# Designing an antibody Fv against KhpA

The target is KhpA, an RNA-binding protein from Candidatus Schekmanbacteria. The site spans a helical patch and the neighbouring beta strands.

Target sequence: MKELIQIIVQKLVDKPEEVNISITESESTAIIEISVAKDELGLVIGKKGRIINSIRNIMNAVGRKNRKKVIVGIKE

Starting antibody: VH: QVQLQESGPGLVKPSETLSLTCTVSGGSNPLSGKILGWIRQPPGKGLEWIGSIFDKDSPDYNPSLKSRVTISVDTSKNQFSLKMNSMTAADTAVYYCARNIDSKGGFIPLSYIYVLKYWGQGTLVTVSS VL: QSALTQPPSVSGAPGQRVAISCTGSSAKIGAGNDFHWYQQLPRTAPKLLIYGNDERPSGVPDRFSGSQSGTSASLVITGLQPEDEADYFCQSWDYSSDAAVFGTGTKVTVL

Co-folded model of the target and the binder:
């Protein structure tokens, strides 16, 4: 999960070395925090962030099957 | 505290271009890293999203309006703008600018990015000969 | 253009409970969408009332609550008060068209 998200986000940005993915899990919830270079937040939001939004929808569908809520967001 | 104010003409002739500006004040970075949007409301009717922009490029537009709408940002003036070509009487409405909710503890879920927390007071634009 | 369907009006006496539904097409709104609610008092701008289905911004009384199930959302007002008489709009994001979608609006009348 983390590795897939990191590879995809790294391909969307010009500073892939500044991409950091953090996952915090409990029995009922997984929180996925995406961090990128400050000047590249636009590449993961808006139209360029459509791929990341599609990943969020897939992860939520997988999480619902496993009775786990998945929250994907941007960490500043 | 963040405040938004629309400015522009209240009257536009048919076939002409509407140009509106939203000035954002308050806070240290009122536009940077934010979703900035335009919404309109015909008199007595509901809200219609026109479009939004994040930072300097890649705006999203309402598909029914996309061919005649441009949204742009001028960060040096803390302003963002709406241009809408080929105005008709059906475009008579109150026009609102808006900005999304702030992050909480430095984190914002992607599903919250389009939550419009801050709104201007609105400006009536009438399209009439 | 897409819209979320809301009843045109609901009414209740002071102190009563009213509920407002907001229903979207499952194919267009998508699973995992969050719903947000705005209150619009007469001749004023919309005000954010509920976001993320059930979260209240600071300053919104706890008699306002929201919930979500599938492609539908609900706003509930308990202890209805005269100042709650307003138009209420739900909002979500349509990932198929990359567009914000507002509901058709519901006028709440306090009897």
């Amino acid at each position: 999960m983390k590795e897939l998200i990191q590879i995809i986000v790294q391909k969307l940005v010009d500073k892939p070395e500044e991409v950091n993915i953090s996952i915090t899990e409990s029995e009922s919830t997984a929180i996925i925090e995406i961090s990128v270079a400050k000047d590249e937040l636009g590449l993961v939001i808006g139209k360029k962030g459509r791929i990341i939004n599609s990943i969020r929808n897939i992860m939520n569908a997988v999480g619902r099957k496993n009775r786990k809520k998945v929250i994907v967001g941007i960490k500043e | 505290q963040v405040q938004l104010q629309e400015s522009g003409p209240g009257l536009v002739k048919p076939s002409e271009t509407l140009s509106l500006t939203c000035t954002v004040s308050g806070g240290s970075n009122p536009l940077s890293g934010k979703i900035l949007g335009w919404i309109r409301q015909p008199p007595g009717k509901g809200l219609e999203w026109i479009g939004s922009i994040f930072d300097k490029d890649s705006p999203d537009y309402n598909p029914s309006l996309k061919s005649r709408v441009t949204i742009s940002v001028d960060t040096s003036k803390n302003q963002f703008s709406l241009k809408m070509n080929s105005m008709t009487a059906a475009d008579t409405a109150v026009y609102y600018c808006a900005r999304n909710i702030d992050s909480k503890g430095g984190f914002i879920p992607l599903s919250y990015i389009y939550v419009l927390k801050y709104w201007g007071q609105g400006t009536l634009v009438t399209v009439s000969s | 253009q897409s819209a979320l369907t809301q009843p045109p009006s609901v009414s209740g006496a002071p102190g009563q409970r009213v509920a407002i539904s907001c229903t979207g097409s499952s194919a267009k709104i998508g699973a995992g969408n969050d719903f947000h609610w705005y209150q619009q008092l007469p001749r004023t701008a919309p005000k954010l009332l509920i976001y993320g289905n059930d979260e209240r911004p600071s300053g919104v009384p706890d008699r306002f609550s929201g919930s979500q199930s599938g492609t539908s959302a609900s706003l509930v007002i308990t202890g209805l008060q005269p100042e709650d008489e307003a138009d209420y709009f739900c909002q979500s994001w349509d990932y198929s068209s990359d567009a914000a979608v507002f509901g058709t609006g519901t006028k709440v009348t306090v009897l």

Binder residues carry VH or VL, while unprefixed residues belong to the target; numbering is sequential along each chain. All structures and outcomes here are computed predictions, untested by experiment. Each round alters the reference, the best design so far.

## Round 1: VH D55S and VH S58N

Problem. In CDR-H2, VH Asp55 has no steady contact and VH Ser58 rests against Lys47. What do serine and asparagine do?

Solution. They give a predicted gain and join the reference. VH Ser55 stays unengaged, VH Asn58 hydrogen-bonds to the Gly42 backbone, and VL Asp98 now meets Lys47. The amide's longer reach may help, though neither change is tested alone.

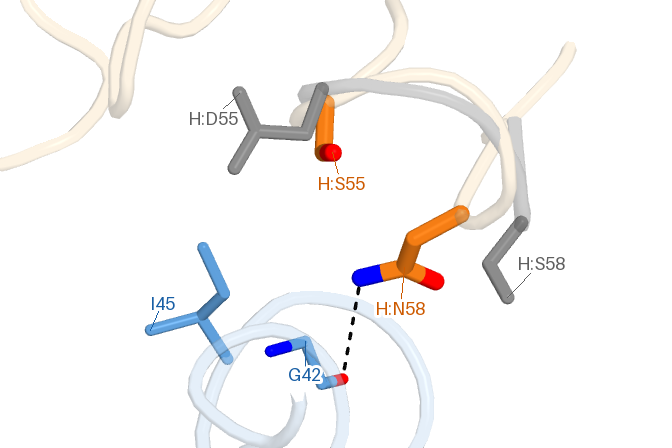
VH S58N and VH D55S overlaid near Gly42 and Ile45, with old side chains gray, new ones orange and target residues blue. Dashes in these pictures mark polar contacts in a single prediction; the description keeps to bonds found in a majority of the models.

## Round 2: VH N58E and VH F107L

Problem. VH Asn58 bonds to Gly42, while VH Phe107 in CDR-H3 covers Ile31, Glu33, Ile71 and Gly73 through Lys75. How do glutamate and leucine compare?

Solution. The variant scores far below the reference and cannot be placed reliably. Glutamate lacks the amide's hydrogen-bond donor, and leucine may fit the strands less well than a flat ring.

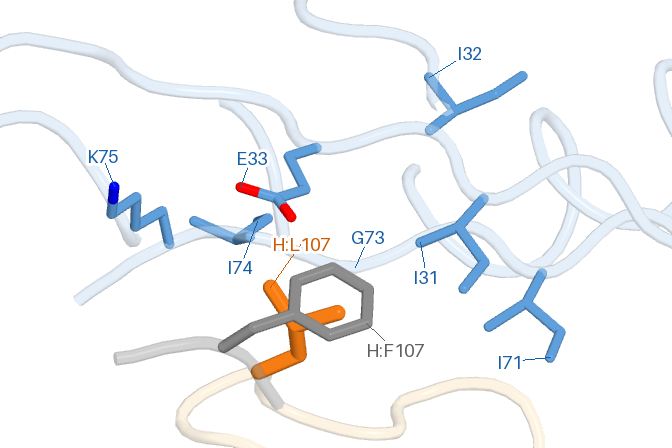
VH F107L among Ile31, Glu33, Ile71 and Gly73.

## Round 3: VH G105I and VL D98E

Problem. The VH Gly105 backbone bonds to Lys75. VL Asp98 in CDR-L3 touches Lys47 and forms a salt bridge with Arg50. What if both grow?

Solution. A large predicted loss follows, with no dependable pose. Branched isoleucine may strain the loop, or the longer acid may misplace its charge.

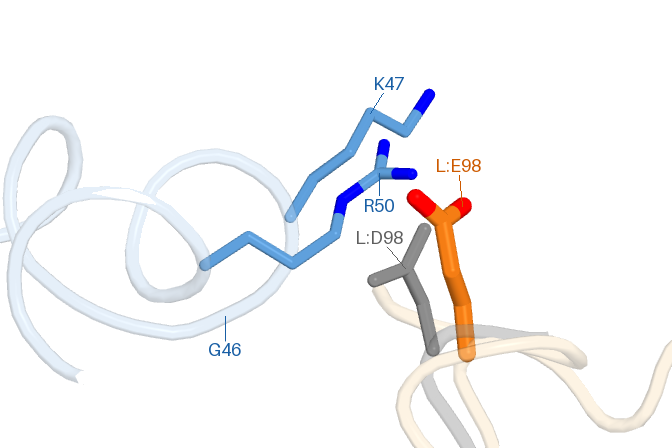
VL D98E overlaid on the reference pose near Lys47 and Arg50.

## Round 4: VH G106W and VL Y95S

Problem. VH Gly106 pairs backbone to backbone with Glu76, and VL Tyr95 in CDR-L3 hydrogen-bonds to Asn53. What comes of adding one aromatic side chain and removing another?

Solution. This is predicted to impair binding severely, and the pose is uncertain. The loop may need backbone angles that favor glycine, while serine probably falls short of Asn53.

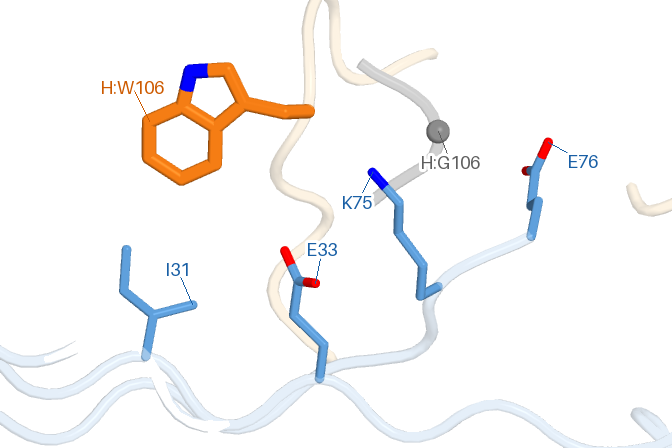
VH G106W overlaid on the reference pose near Lys75 and Glu76.

## Round 5: VH G106S and VL D98L

Problem. VH Gly106 bonds to Glu76, and VL Asp98 pairs with Arg50. How do a small serine and a nonpolar leucine fare?

Solution. They score far below the reference, without a trustworthy pose. Leucine cannot form the salt bridge, and even serine may disturb the loop.

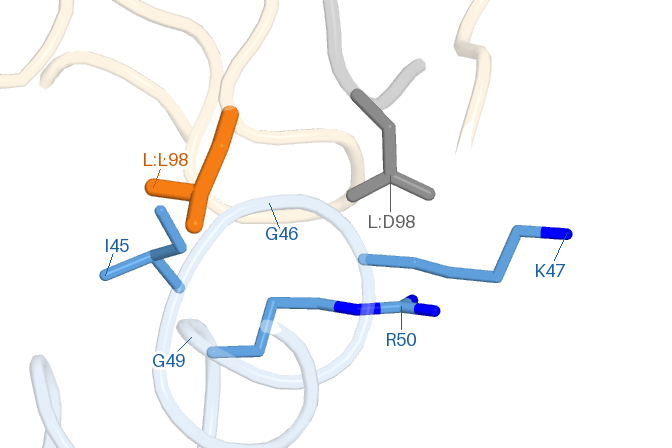
VL D98L overlaid on the reference pose near Lys47 and Arg50.

## Round 6: VH G105N and VH G106E

Problem. These adjacent CDR-H3 glycines hold Lys75 and Glu76 through their backbones. What happens when both acquire polar side chains?

Solution. The predicted loss is large and the placement unreliable. Reduced flexibility is a plausible cause, perhaps compounded by an acid near Glu76.

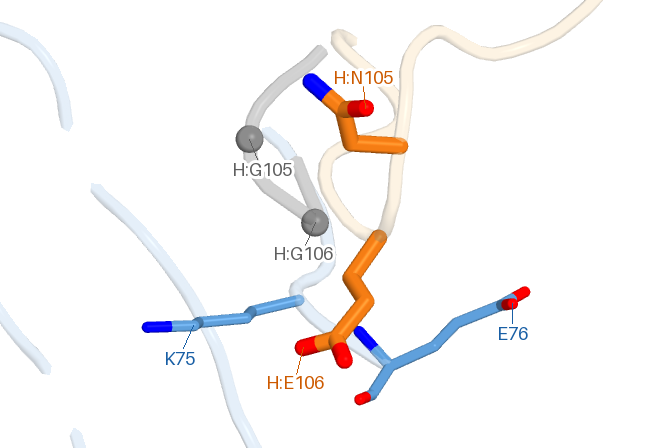
VH G105N and VH G106E beside Lys75 and Glu76.

## Round 7: VH S111T and VL D98K

Problem. VH Ser111 in CDR-H3 grazes Arg56, and VL Asp98 sits by Lys47 and Arg50. What follows from an added methyl and a reversed charge?

Solution. The pair is predicted to impair binding greatly, and no clear pose emerges. Repulsion between lysine and this basic patch is likely, although threonine may contribute.

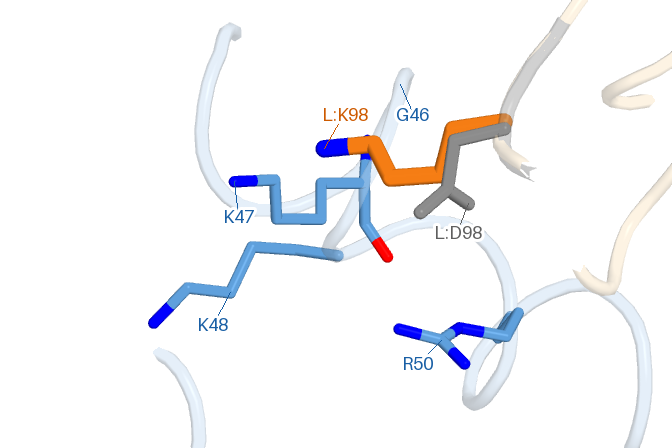
VL D98K overlaid on the reference pose near Lys47, Lys48 and Arg50.

## Round 8: VH P109T and VH Y114T

Problem. In CDR-H3, VH Pro109 lies against Ile71 and VH Tyr114 bonds to the Gly46 backbone. What does threonine do at both?

Solution. It brings a large predicted loss, leaving the contacts uncertain. Proline may set the loop's shape, and threonine lacks tyrosine's reach.

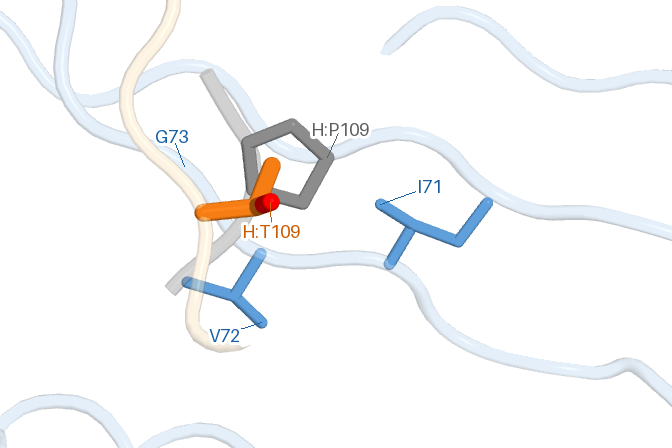
VH P109T beside Ile71, Val72 and Gly73.

## Round 9: VH G105E and VL N33Q

Problem. VH Gly105 bonds to Lys75, and VL Asn33 in CDR-L1 brushes Arg56. How do longer polar residues compare?

Solution. They score about level with the reference and are not kept. VH Glu105 retains the backbone bond, and VL Gln33 only skims Arg56 and Asn57. Glycine thus seems dispensable here, which shifts suspicion in round 6 toward VH G106E.

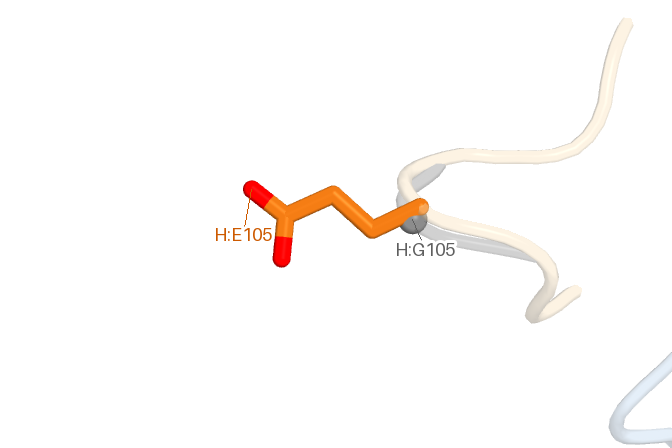
VH G105E, with no target residue close enough to draw.

## Round 10: VH F107Y and VH L110H

Problem. VH Phe107 covers the strands. VH Leu110 contacts Arg56, Val72 and Ile74, and pairs with the Val72 backbone. What does added polarity do?

Solution. The design scores far below the reference and has no reliable pose. Burying a hydroxyl or an imidazole against this largely nonpolar surface is probably costly.

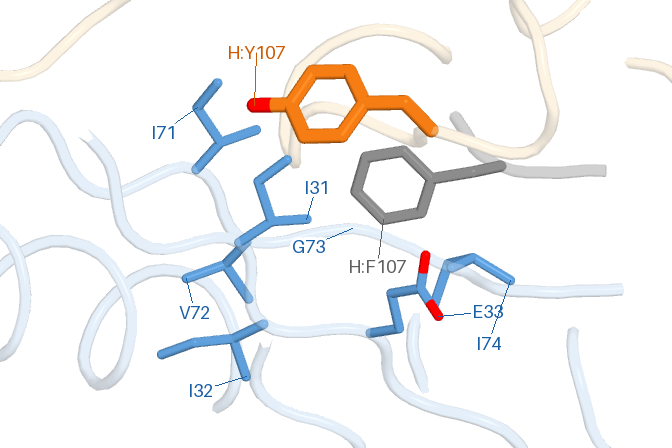
VH F107Y overlaid on the reference pose near Ile31, Glu33 and Ile71.

## Round 11: VH P59I and VL S96N

Problem. Neither VH Pro59 in CDR-H2 nor VL Ser96 in CDR-L3 steadily touches the target. What do isoleucine and asparagine bring?

Solution. They are predicted to improve binding and are carried forward. The VL Asn96 backbone bonds to Arg50. VH Ile59 makes no steady contact, but the VH Asp57 backbone now bonds to Lys48, and VH Asn58 to the Ile45 backbone. The benefit may therefore come from loops settling differently.

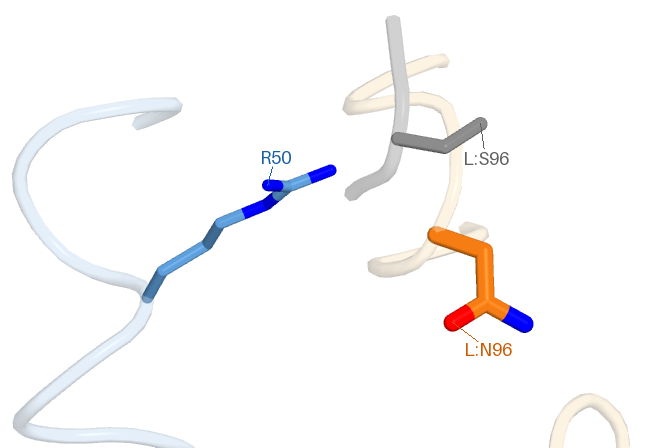
VL S96N beside Arg50.

## Round 12: VH G106H and VL D34N

Problem. VH Gly106 bonds to Glu76, and VL Asp34 in CDR-L1 forms a salt bridge with Arg56. How do histidine and a neutral amide fare?

Solution. The result is a large predicted loss with an unresolved pose. Removing the charge may matter, as may replacing the glycine, a feature shared with rounds 4, 5 and 6.

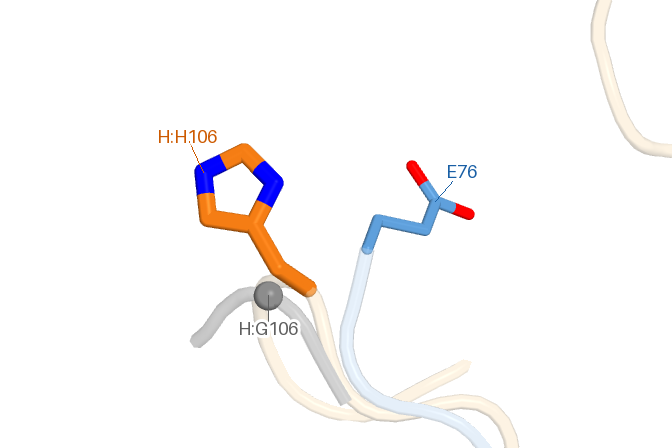
VH G106H beside Glu76.

## Round 13: VH F107W and VH L110Y

Problem. VH Phe107 lies across the strands, and VH Leu110 nestles among Ile52, Arg56 and Val72. What do larger aromatics do?

Solution. They score far below the reference, and their placement is doubtful. Together with rounds 2 and 10, this suggests that shape matters more here than added surface.

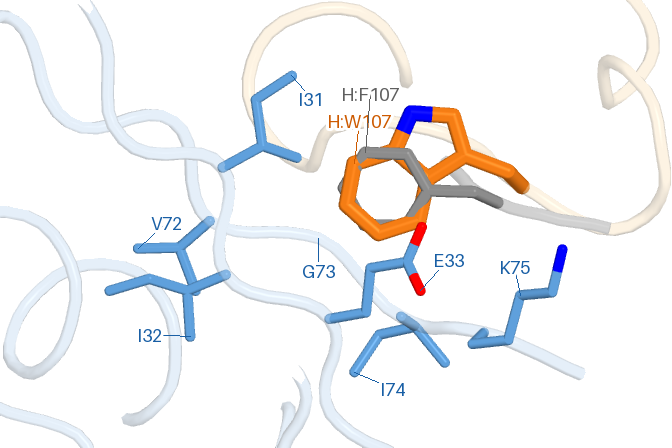
VH F107W among Ile31, Glu33, Gly73 and Lys75.

## Round 14: VH D60N and VH V115A

Problem. VH Asp60 in CDR-H2 bonds to the Lys47 backbone, while VH Val115 in CDR-H3 has no steady contact. What if one is neutralized and the other trimmed?

Solution. A predicted gain makes this the reference. VH Asn60 merely grazes Gly46, but VH Tyr114 now rests on Ile45 and bonds to its backbone. VH Asp57 switches from Lys48 to Lys47, VH Asn58 loses its Ile45 bond, and VH Lys66 no longer sits near Lys47. Better packing and less repulsion may explain the gain, though neither change can be credited alone.

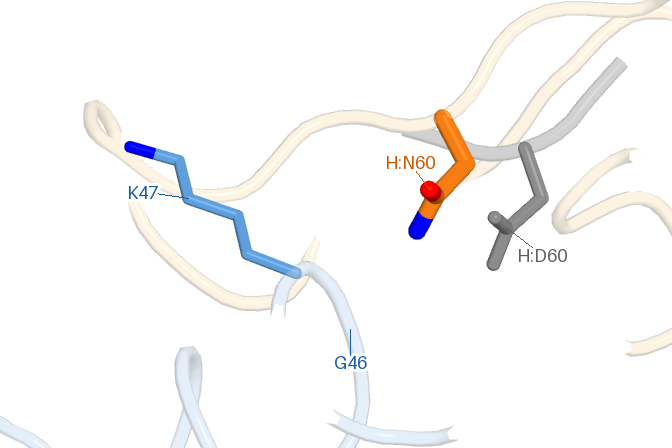
VH D60N beside Gly46 and Lys47.

## Round 15: VH I35F and VH L110I

Problem. VH Ile35 in CDR-H1 touches Ile45, and VH Leu110 contacts Ile52, Arg56, Val72 and Ile74. How do a ring and an isomer compare?

Solution. Predicted binding is essentially unchanged, so the reference stands. VH Ile110 keeps the Val72 backbone bond and the packing except at Ile74. VH Phe35 leaves Ile45 and VH Asp57 loses its Lys47 bond, perhaps offset by a new salt bridge from VH Lys34 to Glu76.

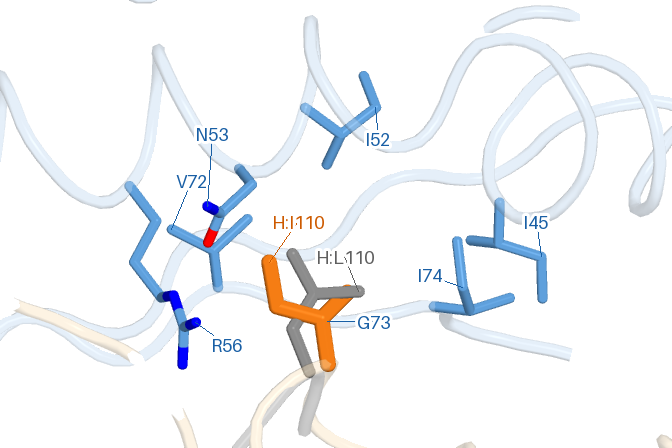
VH L110I among Ile52, Arg56, Val72 and Ile74.

## The final design

The best design, from round 14, scores far above the start and has a confidently modelled interface. It carries VH D55S, S58N, P59I, D60N and V115A, plus VL S96N.

Final sequence: VH: QVQLQESGPGLVKPSETLSLTCTVSGGSNPLSGKILGWIRQPPGKGLEWIGSIFSKDNINYNPSLKSRVTISVDTSKNQFSLKMNSMTAADTAVYYCARNIDSKGGFIPLSYIYALKYWGQGTLVTVSS VL: QSALTQPPSVSGAPGQRVAISCTGSSAKIGAGNDFHWYQQLPRTAPKLLIYGNDERPSGVPDRFSGSQSGTSASLVITGLQPEDEADYFCQSWDYNSDAAVFGTGTKVTVL

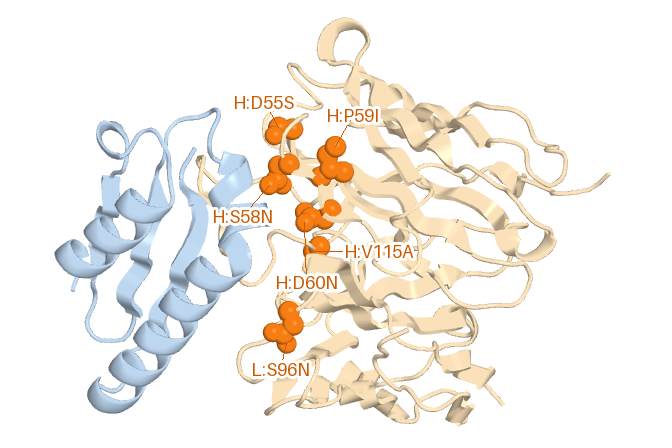
The final complex, with the target pale blue, the binder pale orange and changed side chains as orange spheres.

## What KhpA wants from a binder

The predictions favor a CDR-H3 that pairs with the target's backbone through VH Gly106, Ile108 and Leu110. They prefer glycine at VH 106, phenylalanine at VH 107, proline at VH 109 and leucine or isoleucine at VH 110. On the helical side, VH Phe54, Ile113 and Tyr114 supply nonpolar cover for Ile45, the VH Asn58 amide reaches Gly42, and the VL Tyr95 ring lies against Asn53.

Aspartate appears suited to VL 34, opposite Arg56, and to VL 98, although the latter's contacts are not prominent in the final model. Because changes come in pairs, these individual preferences remain inferences.

The predictions favor refining the periphery, especially CDR-H2, which is altered in every gain. They argue against any side chain at VH 106, larger or more polar residues at VH 107 and 110, and positive charge near Lys47 and Arg50.